Engineer: We have an antibody Fv and its target, a LytTR family DNA-binding domain-containing protein from Chromatiaceae.

Target sequence: MDVVYLRADQKYVSVCHPDGLLLIDGSLRTFERDFPDLLLRIHRNTLVARSRLLGLERRPDGSTCALLLDCNDTPVVSRRHLAEVRRWLREMRRSNDAE

Starting design: VH: QVQLKESGPGLVAPSQSLSITCTVSGFSLKNYAVHWVRQPPGKGLEWLGVIAWSGLTSYNSALMSRVSISKDNSKSQVFLKMKSLQTDDTAMYYCARDGFSEDGLPYYFGYWGQGTSVTVSS VL: QAVVTQESALTTSPGETVTLTCRSSTGAVTTSHSANWVQEKPDHLFTGLIGGTSSRRPGVPARFSGSLIGDKAALTITGAQTEDEAIYFCALRYNKNSVFGGGTKLTVL

Modelled complex:
């Protein structure tokens, strides 16, 4: 399944993918543990697909959100996770750009 | 230095397909997305689509049935394919590399190629 | 169906501050539109200046700044130079599509 992002919603995990939304049993911690190369935590309640993270955007209210490829939603990046997300974006660019 | 260079057929007959190659240097396609943009004569710019570092694509909704973008990371090449060309597809075609500010904010169209002219005519 | 509108032409002088604007047919421009600004010099020499409304691409001179002013995205050149004479395009993101404006021809006399 081609996942865009996962969000914790009460007792369920919402799986957002290009064809719609799916509710499943489980926890974000399990998904993060089992798919660390594919998923990046941006909020205590949200994981995004690394392959789709274009960058960050500031909203008018001052919050920071994730820009996702082929996705209209822009999930919030929590202050706690912002440094890690920024580091990952920088390292992705740097580590593959060997001269 | 970041460089992009488009290479295409120049002249294409109506109803035929277009293939344009964007050859890049000074960066890796594993790190950056590449956008395709065109400019018809006397008109503004039109975004065609993007291929991300991951190989995933997103296309202009109005054109997505006939546009395809792919790449070969090892050859530093990005490919634009368009089918069913009409005379109003006549344009300059550009590839452009994205990037990120230090804060992780994207810029989509940071570095551009010189463009290649495509004329669709009988 | 969104239309992005820019001034067709503006004139300024060296040392002056000039502001170019970018209007959306759908309503107020916000940071969610992720405004980008691109400069075109003769002949077909394109380069990006601003992304994410206000973020300069590395290497872009500090005299270029991006912002939101009222309901529009804006590119401000503080202390315009003769070399800034160019066509400037803005692009706004609508859902997953980018839409360009028609471009503003800036003349520096």

How does it sit?

Analyst: It has no reliable placement on the target. All structures and outcomes here are computed predictions, untested by experiment. Numbering runs sequentially along each chain, with H: marking heavy-chain residues, L: light-chain residues, and no prefix the target's. Each round is compared with the reference, the best design so far.

Engineer: What happens to binding if we go with H:N31L?

Analyst: It is predicted to get weaker. This puts a greasy side chain in place of a polar amide in CDR-H1. Neither version settles into a dependable pose, so contacts can't explain the drop. The starting design remains the reference.

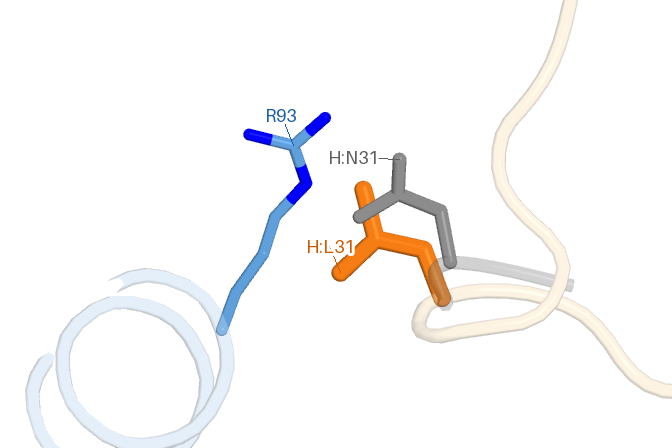
H:N31L near target R93, with the old binder laid onto the new pose, the old side chain gray, the new one orange and target residues blue. Throughout, dashed lines are the polar contacts of just the one model drawn; some don't hold up in repeat predictions, and the text doesn't count them.

Engineer: Tell me if H:Y32R with H:F100Y compromises binding.

Analyst: Yes, predicted binding is compromised. CDR-H1 trades an aromatic ring for a positive charge, and CDR-H3 gains a hydroxyl. The pose is still uncertain and I can't divide the blame, so both are dropped.

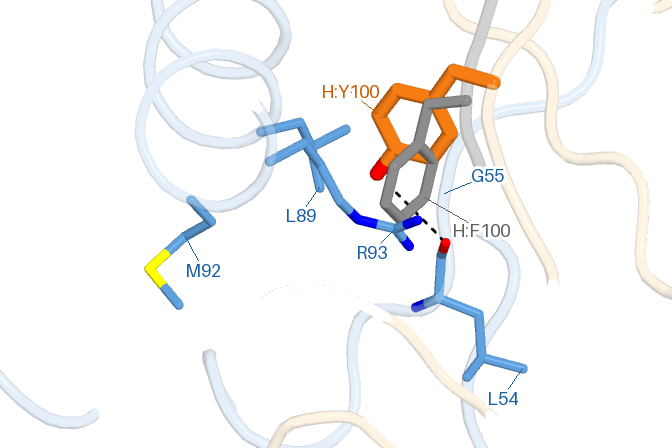
H:F100Y with target L54, L89, M92 and R93.

Engineer: What does H:W53M do to the strength of the complex?

Analyst: It weakens it in the prediction. A flexible methionine replaces a broad, rigid ring in CDR-H2, but with no trustworthy pose on either side, the cause is unclear. Tryptophan stays.

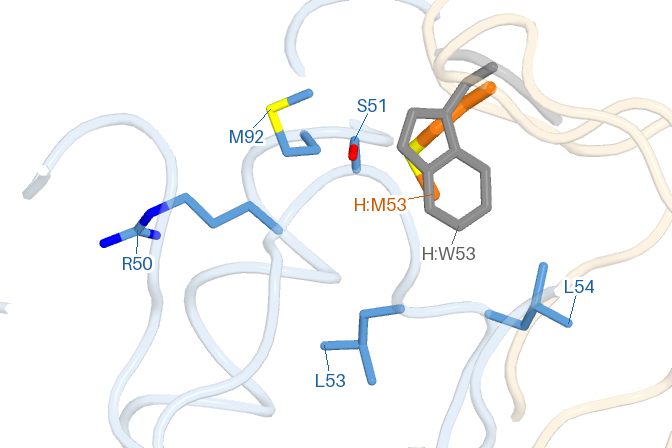
H:W53M with target R50, S51, L54 and M92.

Engineer: Sort H:N31S plus H:S101D into one of three bins: stronger binder, weaker binder, or no change.

Analyst: Stronger binder, as modelled. A credible pose appears, with H:S31 resting against R93 on a target helix. H:D101, in CDR-H3, has no consistent partner on the target. A small polar residue may suit position 31 better than the leucine did, but the aspartate could matter too, perhaps by shaping its loop. The pair becomes the reference.

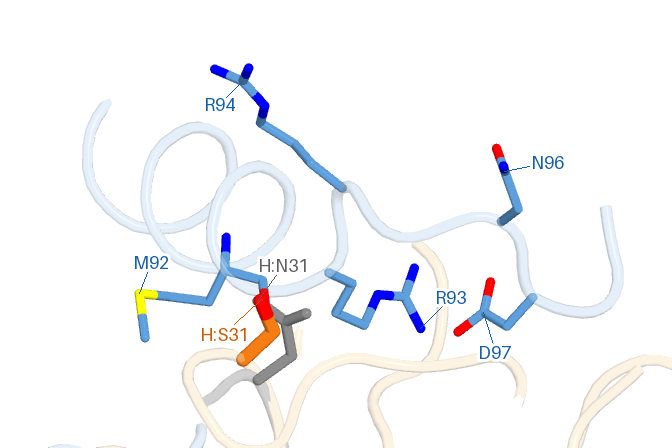
H:N31S with target M92, R93, N96 and D97.

Engineer: Can you tell me whether H:A52S improves or worsens binding to the target?

Analyst: It worsens predicted binding. H:A52 in CDR-H2 just grazes target L69, and with serine the whole pose becomes uncertain. A hydroxyl beside a leucine may give up water without finding a hydrogen-bond partner. We keep alanine.

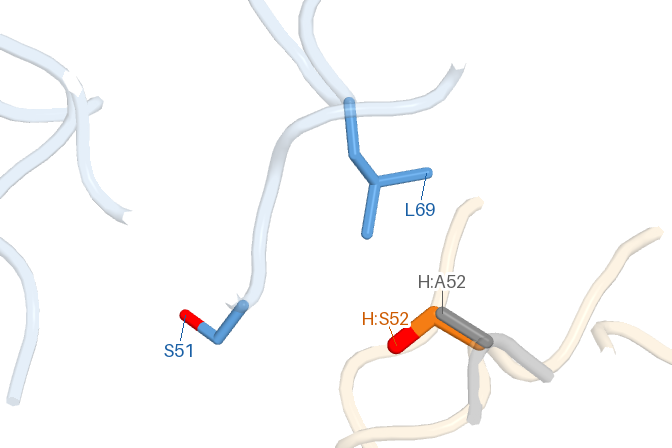
H:A52S with target S51 and L69.

Engineer: Quick question: does H:W53H make the binder bind the target better?

Analyst: Yes, predicted binding goes up. Tryptophan packs against target S51 and M92. Histidine keeps both contacts and adds a hydrogen bond to the backbone of R50, while H:S58 comes to rest against D70. The site seems to reward a compact ring with a polar nitrogen. Methionine offers neither, though it was tried in an earlier background. Histidine joins the reference.

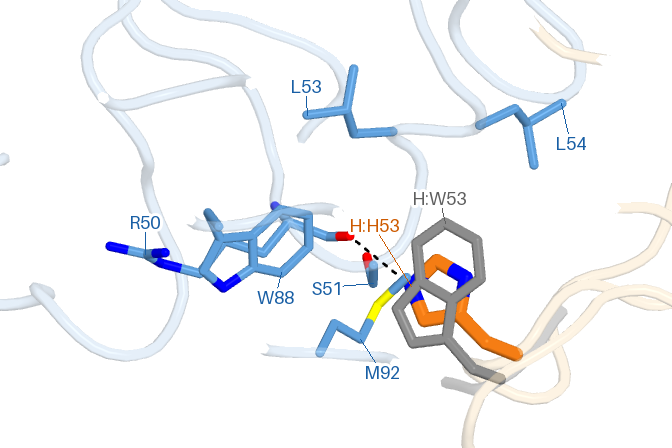
H:W53H with target R50, S51, W88 and M92.

Engineer: What happens to binding if we go with H:A33S?

Analyst: Nothing much; the prediction is roughly unchanged. Alanine at this CDR-H1 position makes no lasting contact, and serine only brushes target L54. Elsewhere, L:T53 replaces L:S32 as a hydrogen-bond partner of E57, L:T31 trades its bond to the R58 backbone for packing on P60, and H:S58 leaves D70. The shifts may cancel out. The reference stands.

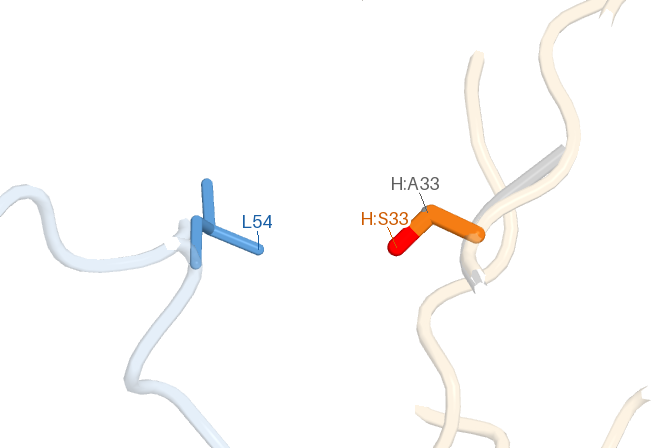
H:A33S with target L54.

Engineer: Tell me if H:Y108G compromises binding.

Analyst: No, predicted binding is intact. This CDR-H3 tyrosine only skims target L67, so glycine has little packing to lose. L:N95 gains a hydrogen bond to the N72 backbone, while the H:D103 salt bridge to R58 goes, along with the contacts of L:T31 with R58 and H:S58 with D70. With no net gain, tyrosine stays.

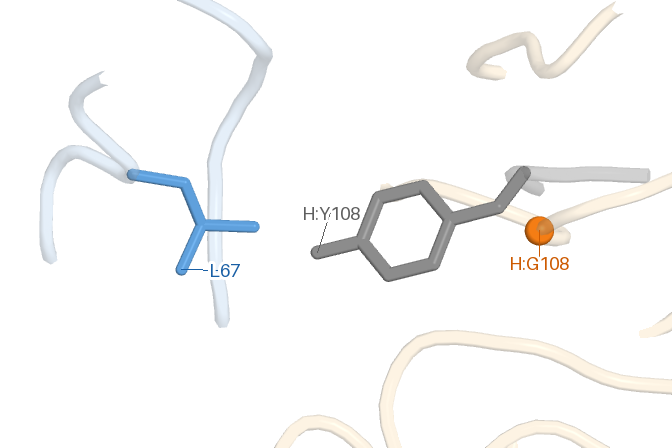
H:Y108G with target L67.

Engineer: What do H:S54L and H:D103P together do to the strength of the complex?

Analyst: They weaken it severely in the model, and no reliable pose survives. In the reference, H:S54 in CDR-H2 nestles against target S51 and hydrogen-bonds to its backbone. H:D103 in CDR-H3 forms a salt bridge with R58, packs against R86 and hydrogen-bonds to it through its own backbone. Leucine adds bulk and has no hydroxyl, while proline removes the charge and constrains the loop. Either could be responsible, and neither is kept.

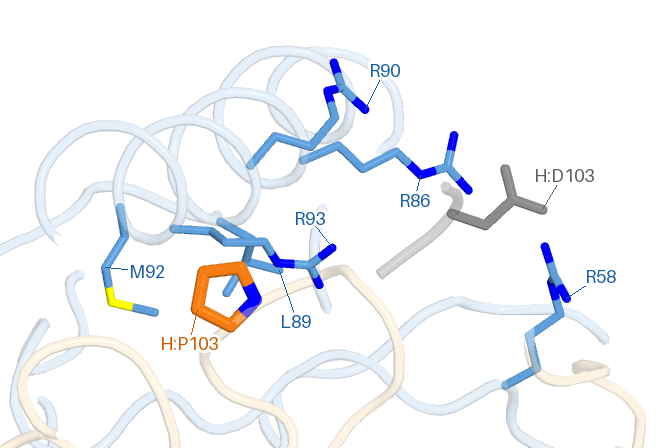
H:D103P with target R58, R86, L89 and R90, the variant laid onto the earlier design's pose.

Engineer: Which bin for H:A52V with L:R93K: stronger binder, weaker binder, or no change?

Analyst: Stronger binder, by prediction. Alanine only skirts target S51, L54 and L69, whereas valine packs against both leucines. In CDR-L3, the arginine's salt bridge to E57 and hydrogen bond to the C71 backbone give way to a lysine that just reaches L54. L:T31 gains a hydrogen bond to E57, while L:K96 loses its salt bridge to D70 and H:S58 its packing there. Better hydrophobic filling at position 52 would fit the serine result, but valine isn't tested alone. Both enter the reference.

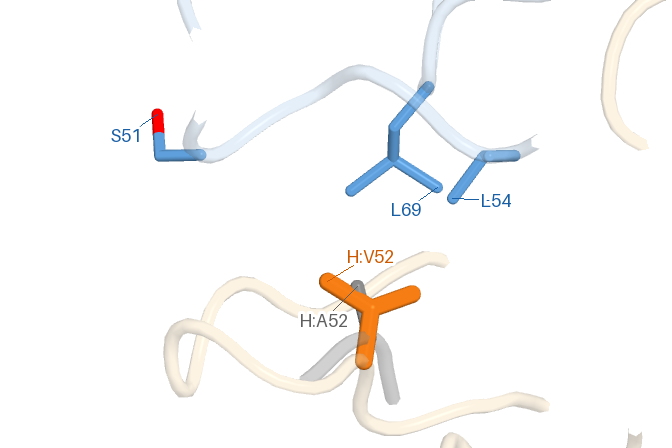
H:A52V with target S51, L54 and L69.

Engineer: Does H:P106V improve or worsen binding?

Analyst: It improves it in the model. Both residues pack against target L67, but valine also makes a backbone-to-backbone hydrogen bond with L56, on a target strand. Proline lacks a backbone NH, so replacing it plausibly lets CDR-H3 pair with that strand. H:L105 now leans on E57 and L:T31 on P60, although H:D103 loses a salt bridge to R86, and L:T31 and L:S32 lose hydrogen bonds to E57. Valine is carried forward.

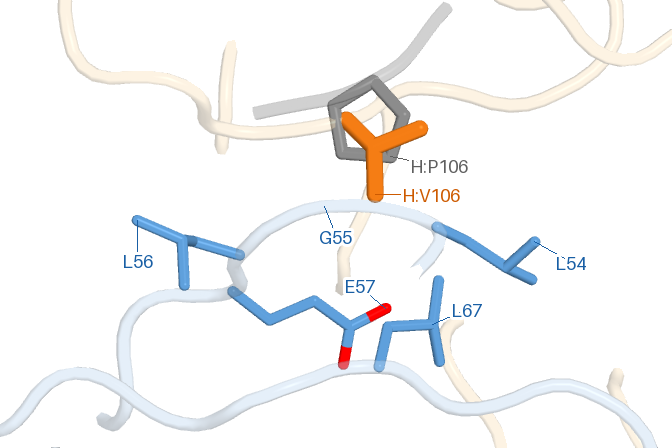
H:P106V with target G55, L56, E57 and L67.

Engineer: Do H:K30T and H:T57E together make it bind better?

Analyst: No, predicted binding stays about the same. H:K30 in CDR-H1 packs against target N96, bonds to it through the backbone and forms a salt bridge with E99. Threonine gives these up for a faint touch on M92. In CDR-H2, H:T57 grazes L69 and D70, and glutamate grazes only D70. The pair isn't adopted.

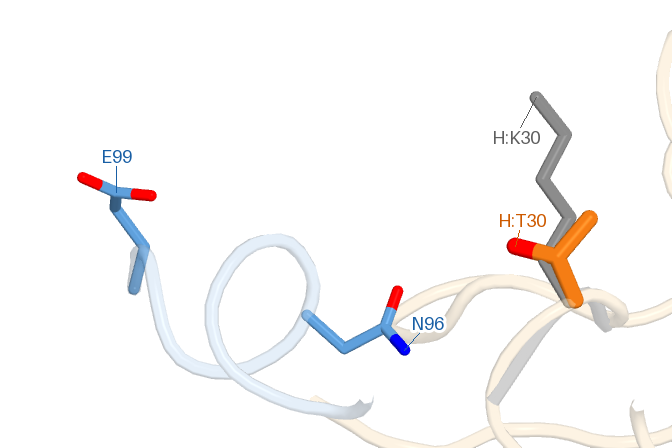
H:K30T with target N96 and E99.

Engineer: What happens if we go with H:T57E alone?

Analyst: Predicted binding hardly moves. The residue again just brushes target D70, and H:S28 loses its backbone hydrogen bond to D97. Position 57 probably lies far enough out for a negative charge to be tolerated near that aspartate. We stay with threonine.

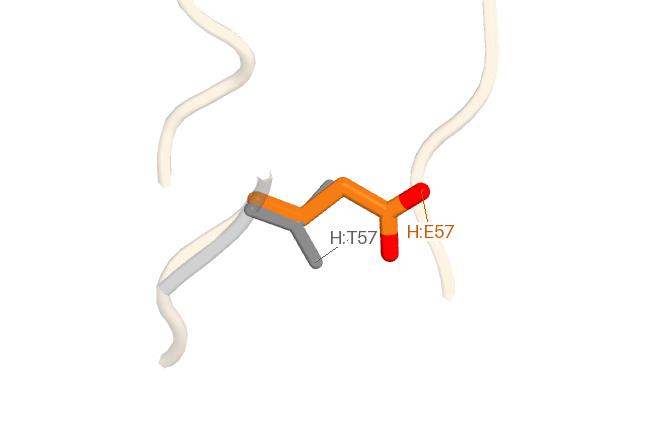
H:T57E, with no target residue close enough to be drawn.

Engineer: Tell me if H:K30T alone compromises binding.

Analyst: No, it holds up in the prediction. The lysine's contacts with target N96 and E99 again give way to a light touch on M92, and H:S31 also loses its hydrogen bond to N96. E99 is the last residue of the target sequence, so these may be mobile, water-exposed contacts that contribute little. The reference keeps lysine.

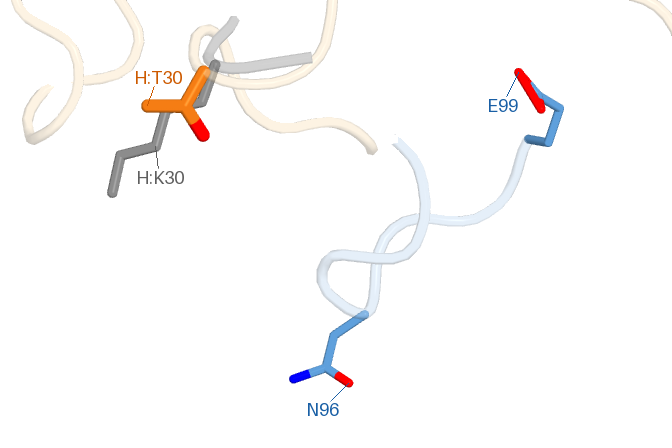
H:K30T on its own, with target N96 and E99.

Engineer: What does H:Y107H do to the strength of the complex?

Analyst: Nothing notable is predicted. Neither ring makes sustained contact with the target from this CDR-H3 position, which likely explains the tolerance. Tyrosine is retained.

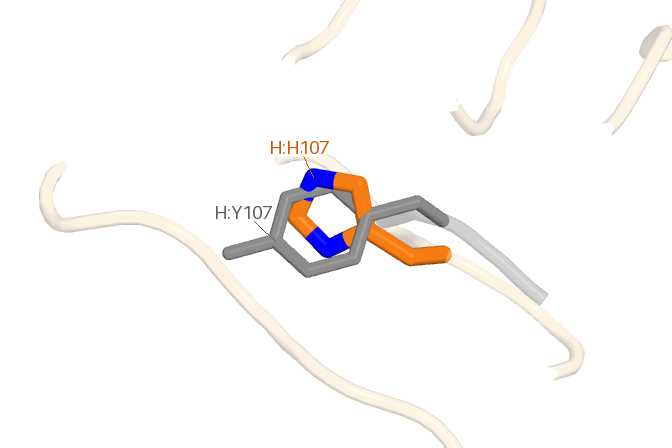
H:Y107H, with no target residue near enough to be drawn.

Engineer: Sort H:D98S plus H:Y108P: stronger binder, weaker binder, or no change.

Analyst: No change, as computed. Position 98 in CDR-H3 has no stable target contact with either residue, and proline gives up the tyrosine's packing on L67. H:F100 shifts from L54 to M92, H:E102 gains a salt bridge to R93, and H:S28 loses its bond to D97. As with glycine, the ring at 108 looks dispensable. Neither mutation is taken up.

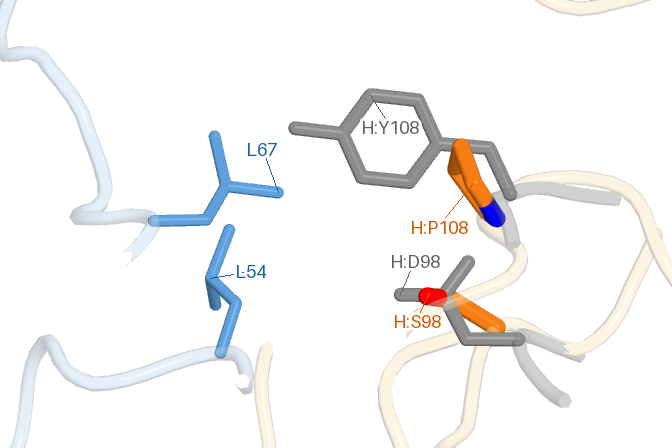
H:Y108P and H:D98S with target L54 and L67.

Engineer: Which design comes out best overall?

Analyst: The one carrying H:N31S, H:A52V, H:W53H, H:S101D, H:P106V and L:R93K. It is predicted to bind far better than the start, with a confidently placed interface.

Final design: VH: QVQLKESGPGLVAPSQSLSITCTVSGFSLKSYAVHWVRQPPGKGLEWLGVIVHSGLTSYNSALMSRVSISKDNSKSQVFLKMKSLQTDDTAMYYCARDGFDEDGLVYYFGYWGQGTSVTVSS VL: QAVVTQESALTTSPGETVTLTCRSSTGAVTTSHSANWVQEKPDHLFTGLIGGTSSRRPGVPARFSGSLIGDKAALTITGAQTEDEAIYFCALKYNKNSVFGGGTKLTVL

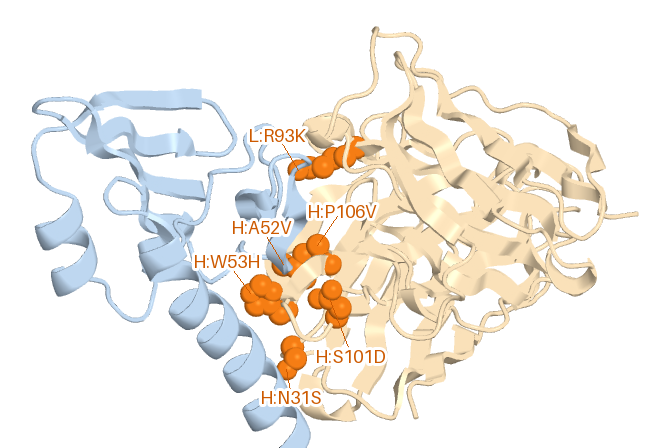
The whole final complex, with the target pale blue, the binder pale orange and side chains that differ from the start as orange spheres.

Engineer: So what does this target want from a binder?

Analyst: The predictions favor hydrophobic packing on its leucines, together with hydrogen bonds to its backbone. In CDR-H2, that means a modest nonpolar side chain like H:V52 against L54 and L69, a compact polar ring like H:H53 that bonds to R50 and packs on M92, and a small hydroxyl like H:S54 at S51.

In CDR-H3, they favor a backbone free to pair with target L56, as H:G104 and H:V106 do, with H:L105 lying along that strand and H:V106 covering L67. H:D103 meets R86, while H:S31, H:Y32 and H:F100 gather around R93. The light chain adds contacts at E57, P60, L67 and D70 through N72.

They argue against serine at heavy position 52 and proline at 106, and especially against combining leucine at 54 with proline at 103. In the starting background, H:N31L, H:W53M and the H:Y32R and H:F100Y pair also fare worse. Heavy positions 30, 33, 57, 98, 107 and 108 tolerate the substitutions tried. Several salt bridges disappear with no net predicted cost, so close packing and backbone pairing look like the better priorities.